# Mutating a minibinder against a Sphingomonas OmpA family protein

Target, an OmpA family protein from Sphingomonas (possibly a single domain): MLTSFLALLASAQAAAPPAPMMIFFDSGGREIRREWEPVLDEAAKTAAGGTRLRITGHSDRPGSAAVNRRFALGRAQVVADALVARGVPRAALTVVSEGEDNPFVPTADGVREIQNRRVDILPE

Starting minibinder: MKKSNEDYSLLLVKANLDIFRSGQSEEAKRKMRKILDDAEKELGDEADESLRDQIEFFRRFVA

A model of the two together, with the target as the first chain:
């Protein structure tokens, strides 16, 4: 009987890593459209619980690595600023870019091939 | 009435948040797959570039 209770507690104890939260952007845009605000609200709620957030910008188009990196980082910074405006301490946020032209970066199948204008928010 | 691109985008936002909150439950993933199916069936070529990017990404995410 105790073993059954411990097994139940153990199987509920460790959740799988949370899926990333994502914000998608329009072509060439850095503005967060209103339908994505629930993502910012949830991310701010997660950070208020003491969780750090990794904010990763992704490039949307083939171009020079510098151009792609600039867009990706700019979008990630806009998301970070929106979270700070919601009361998240800057120290809780790590802002990075995945917009470099780097074929060895491990990605999910097809993710590198997607011309995606997005920012991922991942609890750490 | 027929759902718009923005209606489907908001449904996908909510479904992704459900996946996040549930620890990636199969129930939440099935709900997202249904939204993706409905969007493709209802909009087809009328889906704008942003929604097509979302559908392509989320399909792989919940495959």
């Amino acid at each position: 009987m105790l073993t059954s209770f411990l097994a139940l507690l153990a199987s509920a104890q460790a959740a799988a890593p949370p899926a990333p939260m994502m914000i998608f952007f329009d072509s060439g845009g850095r503005e967060i459209r209103r339908e994505w605000e629930p993502v910012l609200d949830e991310a701010a709620k997660t950070a208020a619980g003491g969780t750090r957030l990794r904010i990763t910008g992704h490039s949307d188009r083939p171009g020079s690595a510098a151009v792609n990196r600039r867009f990706a980082l700019g979008r990630a910074q806009v998301v970070a600023d929106a979270l700070v405006a919601r009361g998240v301490p800057r120290a809780a946020l790590t802002v990075v870019s995945e917009g470099e032209d780097n074929p060895f970066v491990p990605t999910a199948d097809g993710v590198r091939e997607i011309q995606n204008r997005r920012v991922d928010i991942l609890p750490e | 009435m027929k759902k718009s691109n923005e209606d489907y985008s908001l449904l996908l936002v909510k479904a992704n948040l459900d996946i996040f909150r549930s620890g990636q439950s199969e129930e939440a993933k099935r709900k997202m797959r249904k939204i993706l199916d409905d969007a493709e069936k209802e909009l087809g070529d009328e889906a704008d570039e942003s929604l097509r990017d979302q559908i392509e990404f989320f399909r792989r995410f919940v495959a």

All structures and binding effects described here were computed, not measured in a laboratory.

Candidate 1. Phe61Val changed a residue in the binder's third helix that lay against target Ala19 and Pro20. Placed in the starting design, it left predicted binding about where it was. Val61 touched target Val111 instead, and binder Ser9 gained a hydrogen bond to target Glu35. An aromatic ring seemed dispensable here. The starting design remained the incumbent.

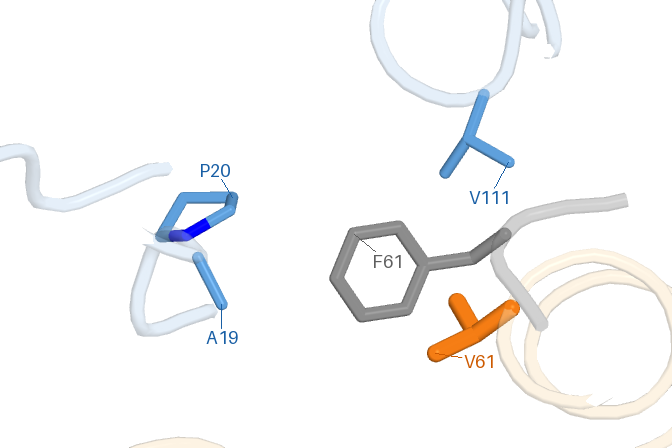
Phe61Val with target Ala19, Pro20 and Val111; the old side chain is gray, the new one orange and target residues blue. Here and below, any dashes link polar atoms that lie close in one sampled model; the text counts only contacts that most of the models share.

Candidate 2. Leu17Ile + Phe20Asp + Gln24Glu altered the first helix and following loop. Leu17 had contacted target Met21, Pro38, Val39 and Glu42; Phe20, target Pro18, Met21, Glu42 and Pro123; and Gln24, target Ala19 and the Pro17 backbone. With these mutations, binding would probably be severely compromised. No reliable complex emerged. Adding acids near a largely nonpolar patch and target Glu42 may have been costly, though no mutation was isolated.

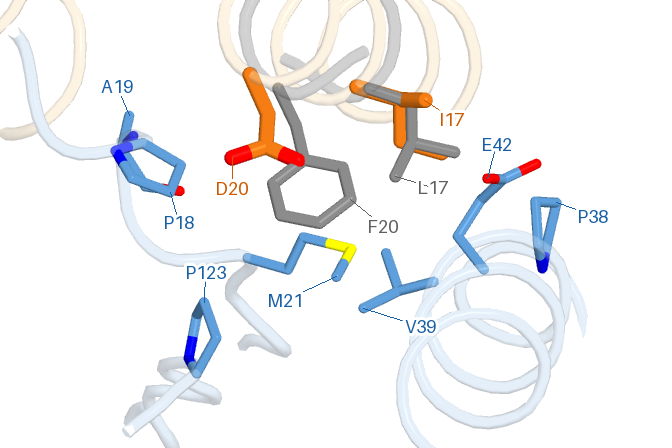
Leu17Ile and Phe20Asp with target Met21, Val39, Glu42 and Pro123.

Candidate 3. Phe61Glu replaced the ring resting on target Ala19 and Pro20. It likely disfavored complex formation strongly, and the binder's placement became uncertain. Since valine had been tolerated, charge in nonpolar surroundings seemed a likelier cause than loss of the ring.

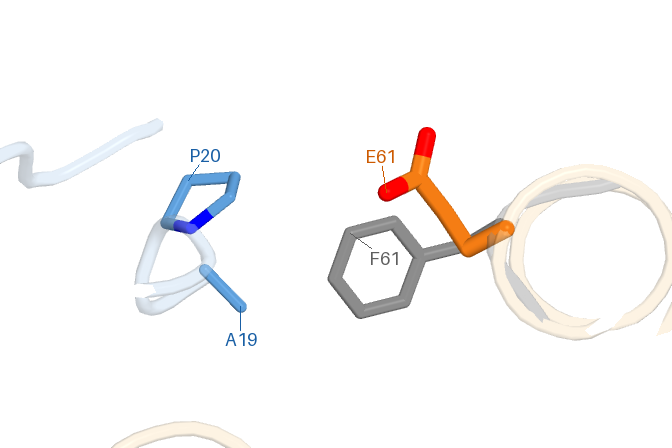
Phe61Glu, overlaid on the earlier pose, with target Ala19 and Pro20.

Candidate 4. In Asn16Arg + Phe20Arg + Gln24Phe, the original Asn16 had only grazed target residues 20–22, Phe20 had covered target Met21 and Pro123, and Gln24 had bonded to the target's Pro17 backbone. Predicted recognition of the target was poorer. The binder shifted: Arg16 reached target Phe24, Trp36 and Gln115, Arg20 met target Met21 and the Ala19 backbone, and Phe24 of the binder found no stable partner. The new contacts apparently did not repay the losses, including the salt bridge from binder Glu49 to target Arg117.

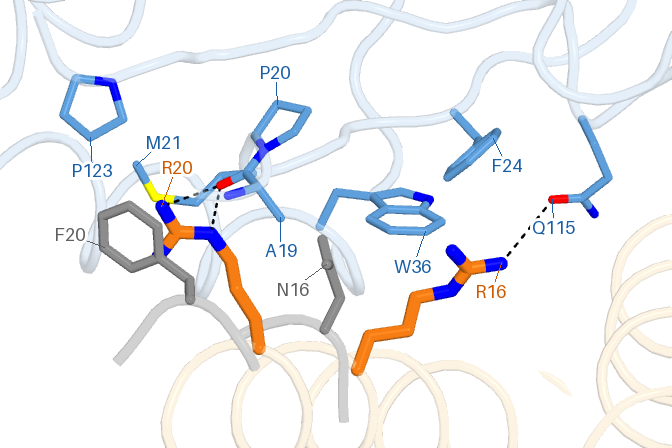
Asn16Arg and Phe20Arg with target Ala19, Met21, Phe24, Trp36 and Gln115.

Candidate 5. Val13Phe enlarged a first-helix residue that sat against target Trp36. The predicted consequence for complex formation was a large loss. No dependable binding arrangement remained, perhaps because a phenyl ring could not fit the space valine had filled.

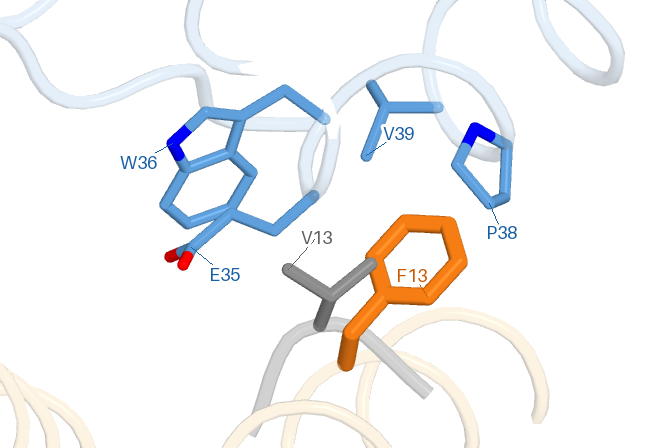
Val13Phe with target Glu35, Trp36, Pro38 and Val39.

Candidate 6. Leu17Ser + Gln24Leu replaced the leucine lying among target Met21, Pro38, Val39 and Glu42, and the glutamine bonded to the target's Pro17 backbone. Essentially, the pair reduced predicted binding. In a shifted pose, Ser17 hydrogen-bonded to the target's Pro20 backbone and Leu24 only brushed target Gln115. Binder Phe20 and Arg21 lost their packing against target Glu42. Lost nonpolar bulk, the lost Pro17 bond or both could have been responsible.

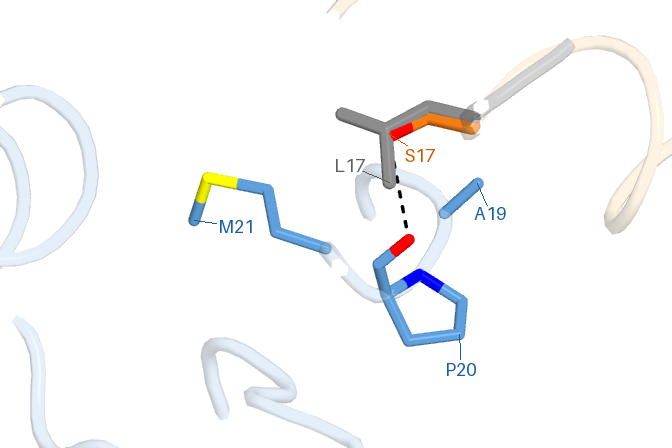
Leu17Ser, with the old binder overlaid on the new pose, beside target Ala19, Pro20 and Met21.

Candidate 7. Ser9Glu changed a first-helix residue that had scarcely reached target Glu35 and Trp36. Placed in the incumbent, it shifted predicted binding favorably. Glu9 formed a salt bridge with target Arg33 and a hydrogen bond with target Trp36, while binder Asn16 gained a bond to the target's Met22 backbone. These gains apparently outweighed the like charge of nearby target Glu35 and the loss of binder Glu49's salt bridge. This became the incumbent.

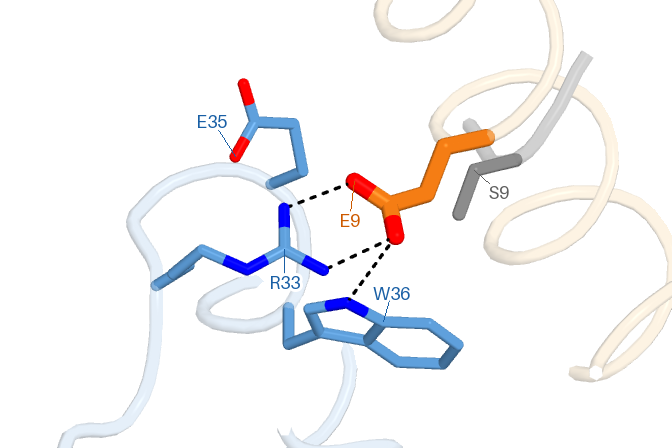
Ser9Glu with target Arg33, Glu35 and Trp36.

Candidate 8. Glu9Phe + Val13Leu + Arg60Glu replaced the partner of target Arg33, the valine against target Trp36 and Pro38, and a third-helix arginine marginally touching target Val111 and Ile114. With this set, binding would probably be badly impaired. No convincing complex formed. Crowding near target Trp36 would agree with Val13Phe, but the three effects could not be separated.

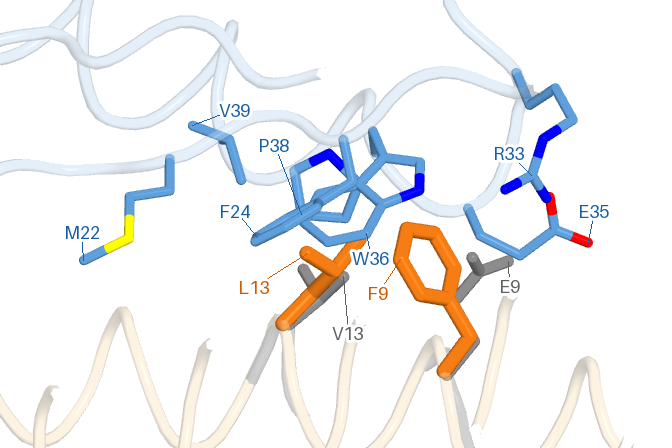
Glu9Phe and Val13Leu, overlaid on the earlier pose, with target Arg33, Trp36 and Pro38.

Candidate 9. Phe20Glu + Gln24Val + Gln54Tyr removed side chains touching, respectively, target Met21, Glu42 and Pro123; target Ala19; and target Phe24 and Trp36. The combination likely disfavored complex formation heavily, leaving no trustworthy pose. As in candidate 2, an acid at binder position 20 may have repelled target Glu42, though the other mutations could also have contributed.

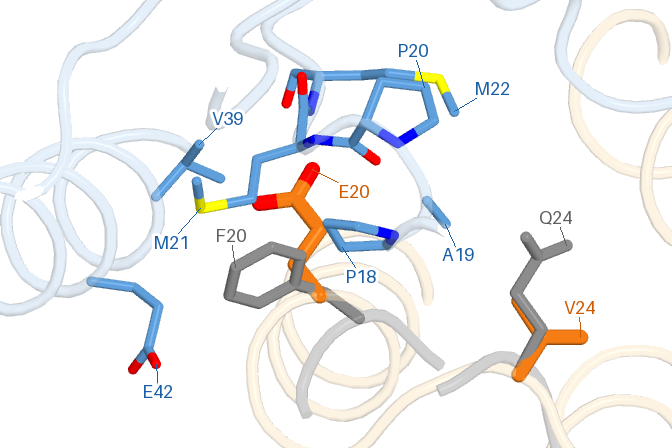
Phe20Glu and Gln24Val, overlaid on the earlier pose, with target Ala19, Met21 and Glu42.

Candidate 10. Before Lys14Asn + Arg60Lys + Phe61Tyr, Lys14 had no lasting target contact, Arg60 skimmed target Val111 and Ile114, and Phe61 rested on target Ala19 and Met22. Predicted recognition was better in this variant. Asn14 still had no partner, Lys60 grazed target Thr107 and Gly110, and Tyr61 kept the contact with target Met22. These small differences did not explain the gain. All three mutations entered the incumbent.

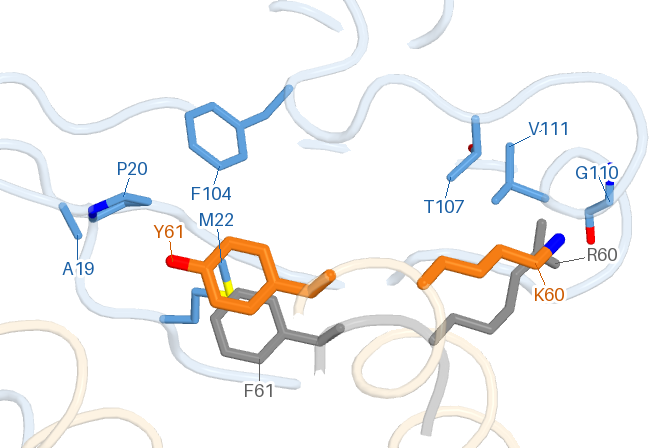
Arg60Lys and Phe61Tyr with target Ala19, Met22, Thr107, Gly110 and Val111.

Candidate 11. Asn16Gln lengthened the amide that hydrogen-bonded to the target's Met22 backbone. The predicted consequence for complex formation was a steep loss, with no well-defined pose. The extra methylene may have been hard to accommodate as this incumbent sat on the target.

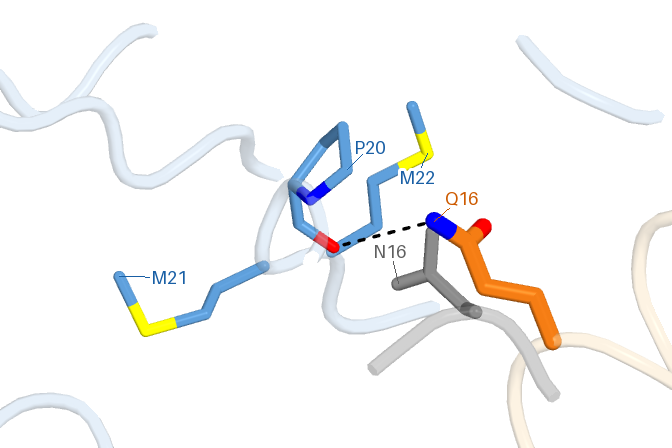
Asn16Gln with target Pro20, Met21 and Met22.

Candidate 12. Glu9Ser replaced the glutamate that paired with target Arg33 and leaned on target Trp36. In short, it reduced predicted binding. Ser9 hardly reached the target, and binder Val13 lost target Pro38. Binder Gln24 regained its backbone bond and Glu49 its salt bridge, apparently too little compensation in this sequence. Glu9 was kept.

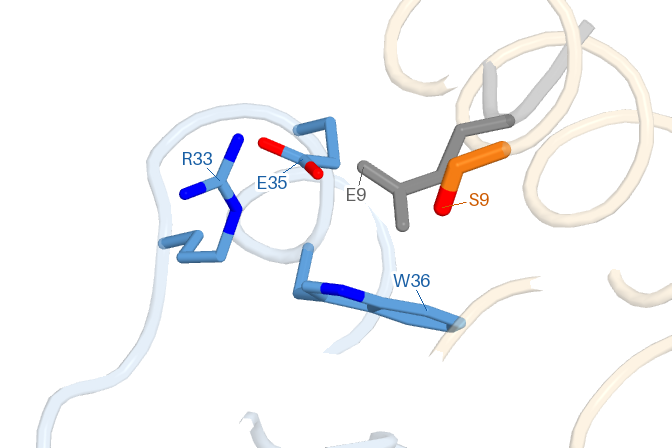
Glu9Ser with target Arg33, Glu35 and Trp36.

Candidate 13. Gln54Lys put a charge on the third-helix residue lying against target Phe24 and Trp36. Placed in the incumbent, it shifted predicted binding very unfavorably. Lys54 kept both contacts, but binder Glu9 lost its packing on target Trp36, and binder Val13 came off target Pro38. Partly burying a charge may have unsettled the neighboring helix.

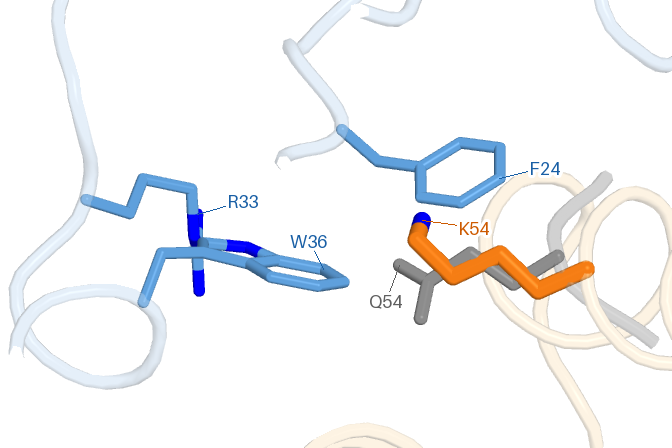
Gln54Lys with target Phe24, Arg33 and Trp36.

Candidate 14. Glu9Asp shortened the acid that contacted target Arg33 and Trp36. With this mutation, binding would probably be greatly weakened. The complex could not be modelled reliably. Aspartate may have fallen short of target Arg33 while still repelling target Glu35, a penalty neutral serine would escape.

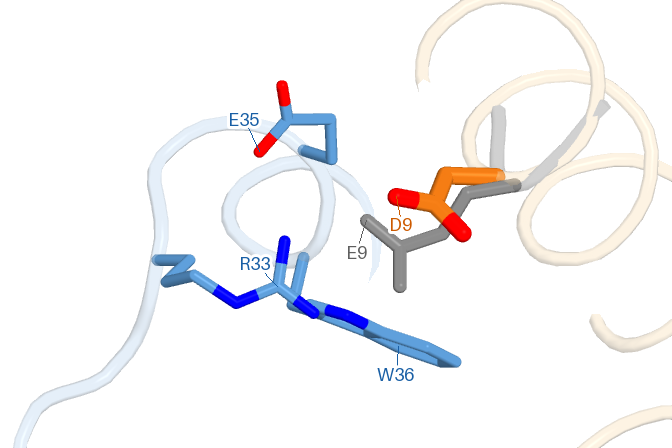
Glu9Asp, overlaid on the earlier pose, with target Arg33, Glu35 and Trp36.

Candidate 15. Glu49Ala + Asp53Tyr removed two third-helix acids, of which Glu49 had no persistent contact and Asp53 formed a salt bridge with target Arg117. The pair likely disfavored complex formation sharply. The binder adopted a different pose, with Tyr53 against target Phe104 and Ala49 unengaged. Leaving target Arg117 without either acid was a plausible cause.

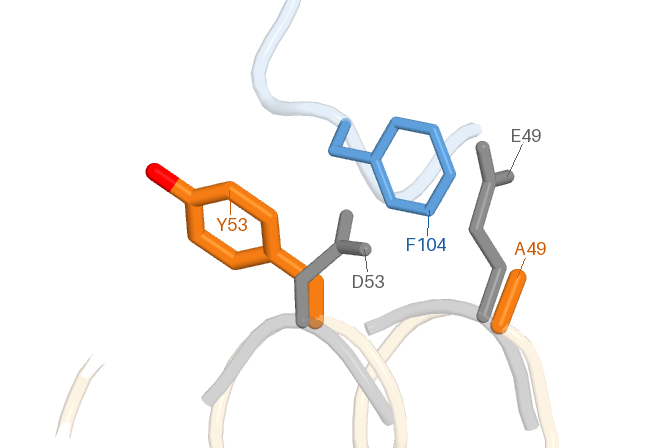
Glu49Ala and Asp53Tyr, with the old binder overlaid on the new pose, beside target Phe104.

Candidate 16. Glu9Ser + Asn16Gln changed both the partner of target Arg33 and the amide bonded to the target's Met22 backbone. Predicted recognition was better, although each mutation alone had been unfavorable. Gln16 kept the backbone bond and also packed against target Met22, while Ser9 merely brushed target Glu35. Binder Gln24 and Glu49 recovered their bonds to target Pro17 and Arg117. Releasing position 9 may have let the helix settle around the longer amide. This became the incumbent.

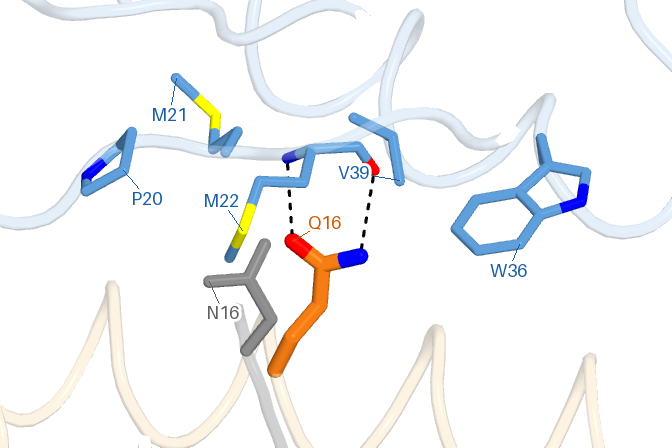
Asn16Gln with target Pro20, Met21, Met22, Trp36 and Val39.

Candidate 17. Phe58Tyr added a hydroxyl to the third-helix ring lying on target Met22 and Phe24. The predicted consequence for complex formation was a major loss. No credible pose remained, possibly because this nonpolar site offered the hydroxyl neither room nor a partner.

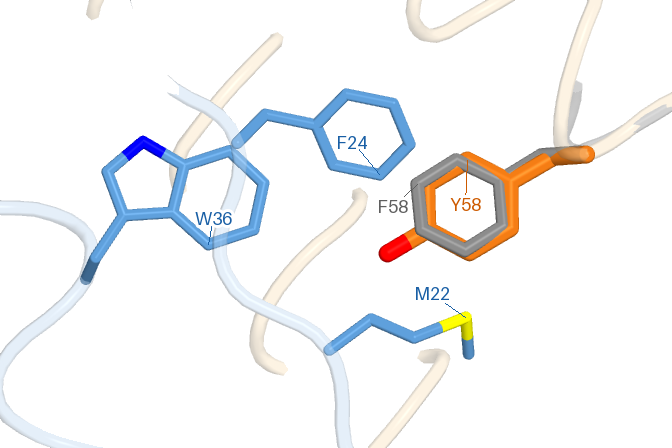
Phe58Tyr, overlaid on the earlier pose, with target Met22, Phe24 and Trp36.

Candidate 16 was the best overall, with a confidently modelled interface and far better predicted binding than the start. It carried Lys14Asn + Asn16Gln + Arg60Lys + Phe61Tyr, with position 9 back to serine.

Final minibinder: MKKSNEDYSLLLVNAQLDIFRSGQSEEAKRKMRKILDDAEKELGDEADESLRDQIEFFRKYVA

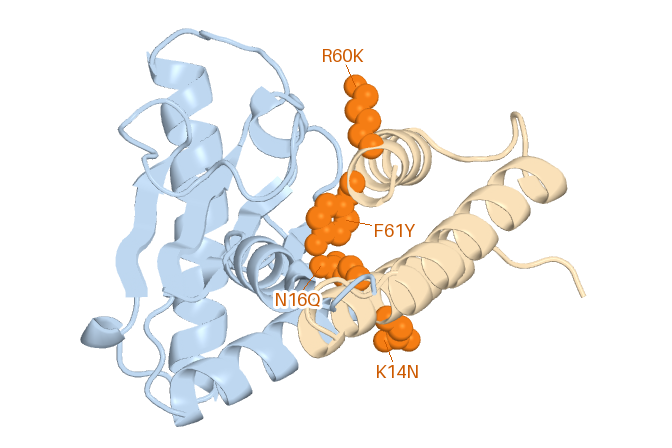
The final complex, with the target pale blue, the binder pale orange and side chains differing from the start as orange spheres.

For this target, the predictions favored a closely fitted nonpolar core. Binder Val13 met target Trp36 and Pro38, binder Leu17 and Phe20 covered target Met21, and binder Phe57 (never mutated) and Phe58 covered target Met22 and Phe24. Neutral Gln54 suited the target's Phe24 and Trp36, while position 61 accepted uncharged residues of varied size.

Around that core, the favored design paired binder amides at 16 and 24 with the target backbone, acids at 49 and 53 with target Arg117, Arg21 with target Glu42, and Glu6 with target Arg33. Binder positions 9 and 16 were best chosen together: Glu9 with Asn16 or, better, Ser9 with Gln16. The predictions argued against Asp9, Phe13, Lys54, Tyr58 and Glu61 in the binder and, on evidence from combined mutations only, against charge at 20, serine at 17 and removing both acids facing target Arg117.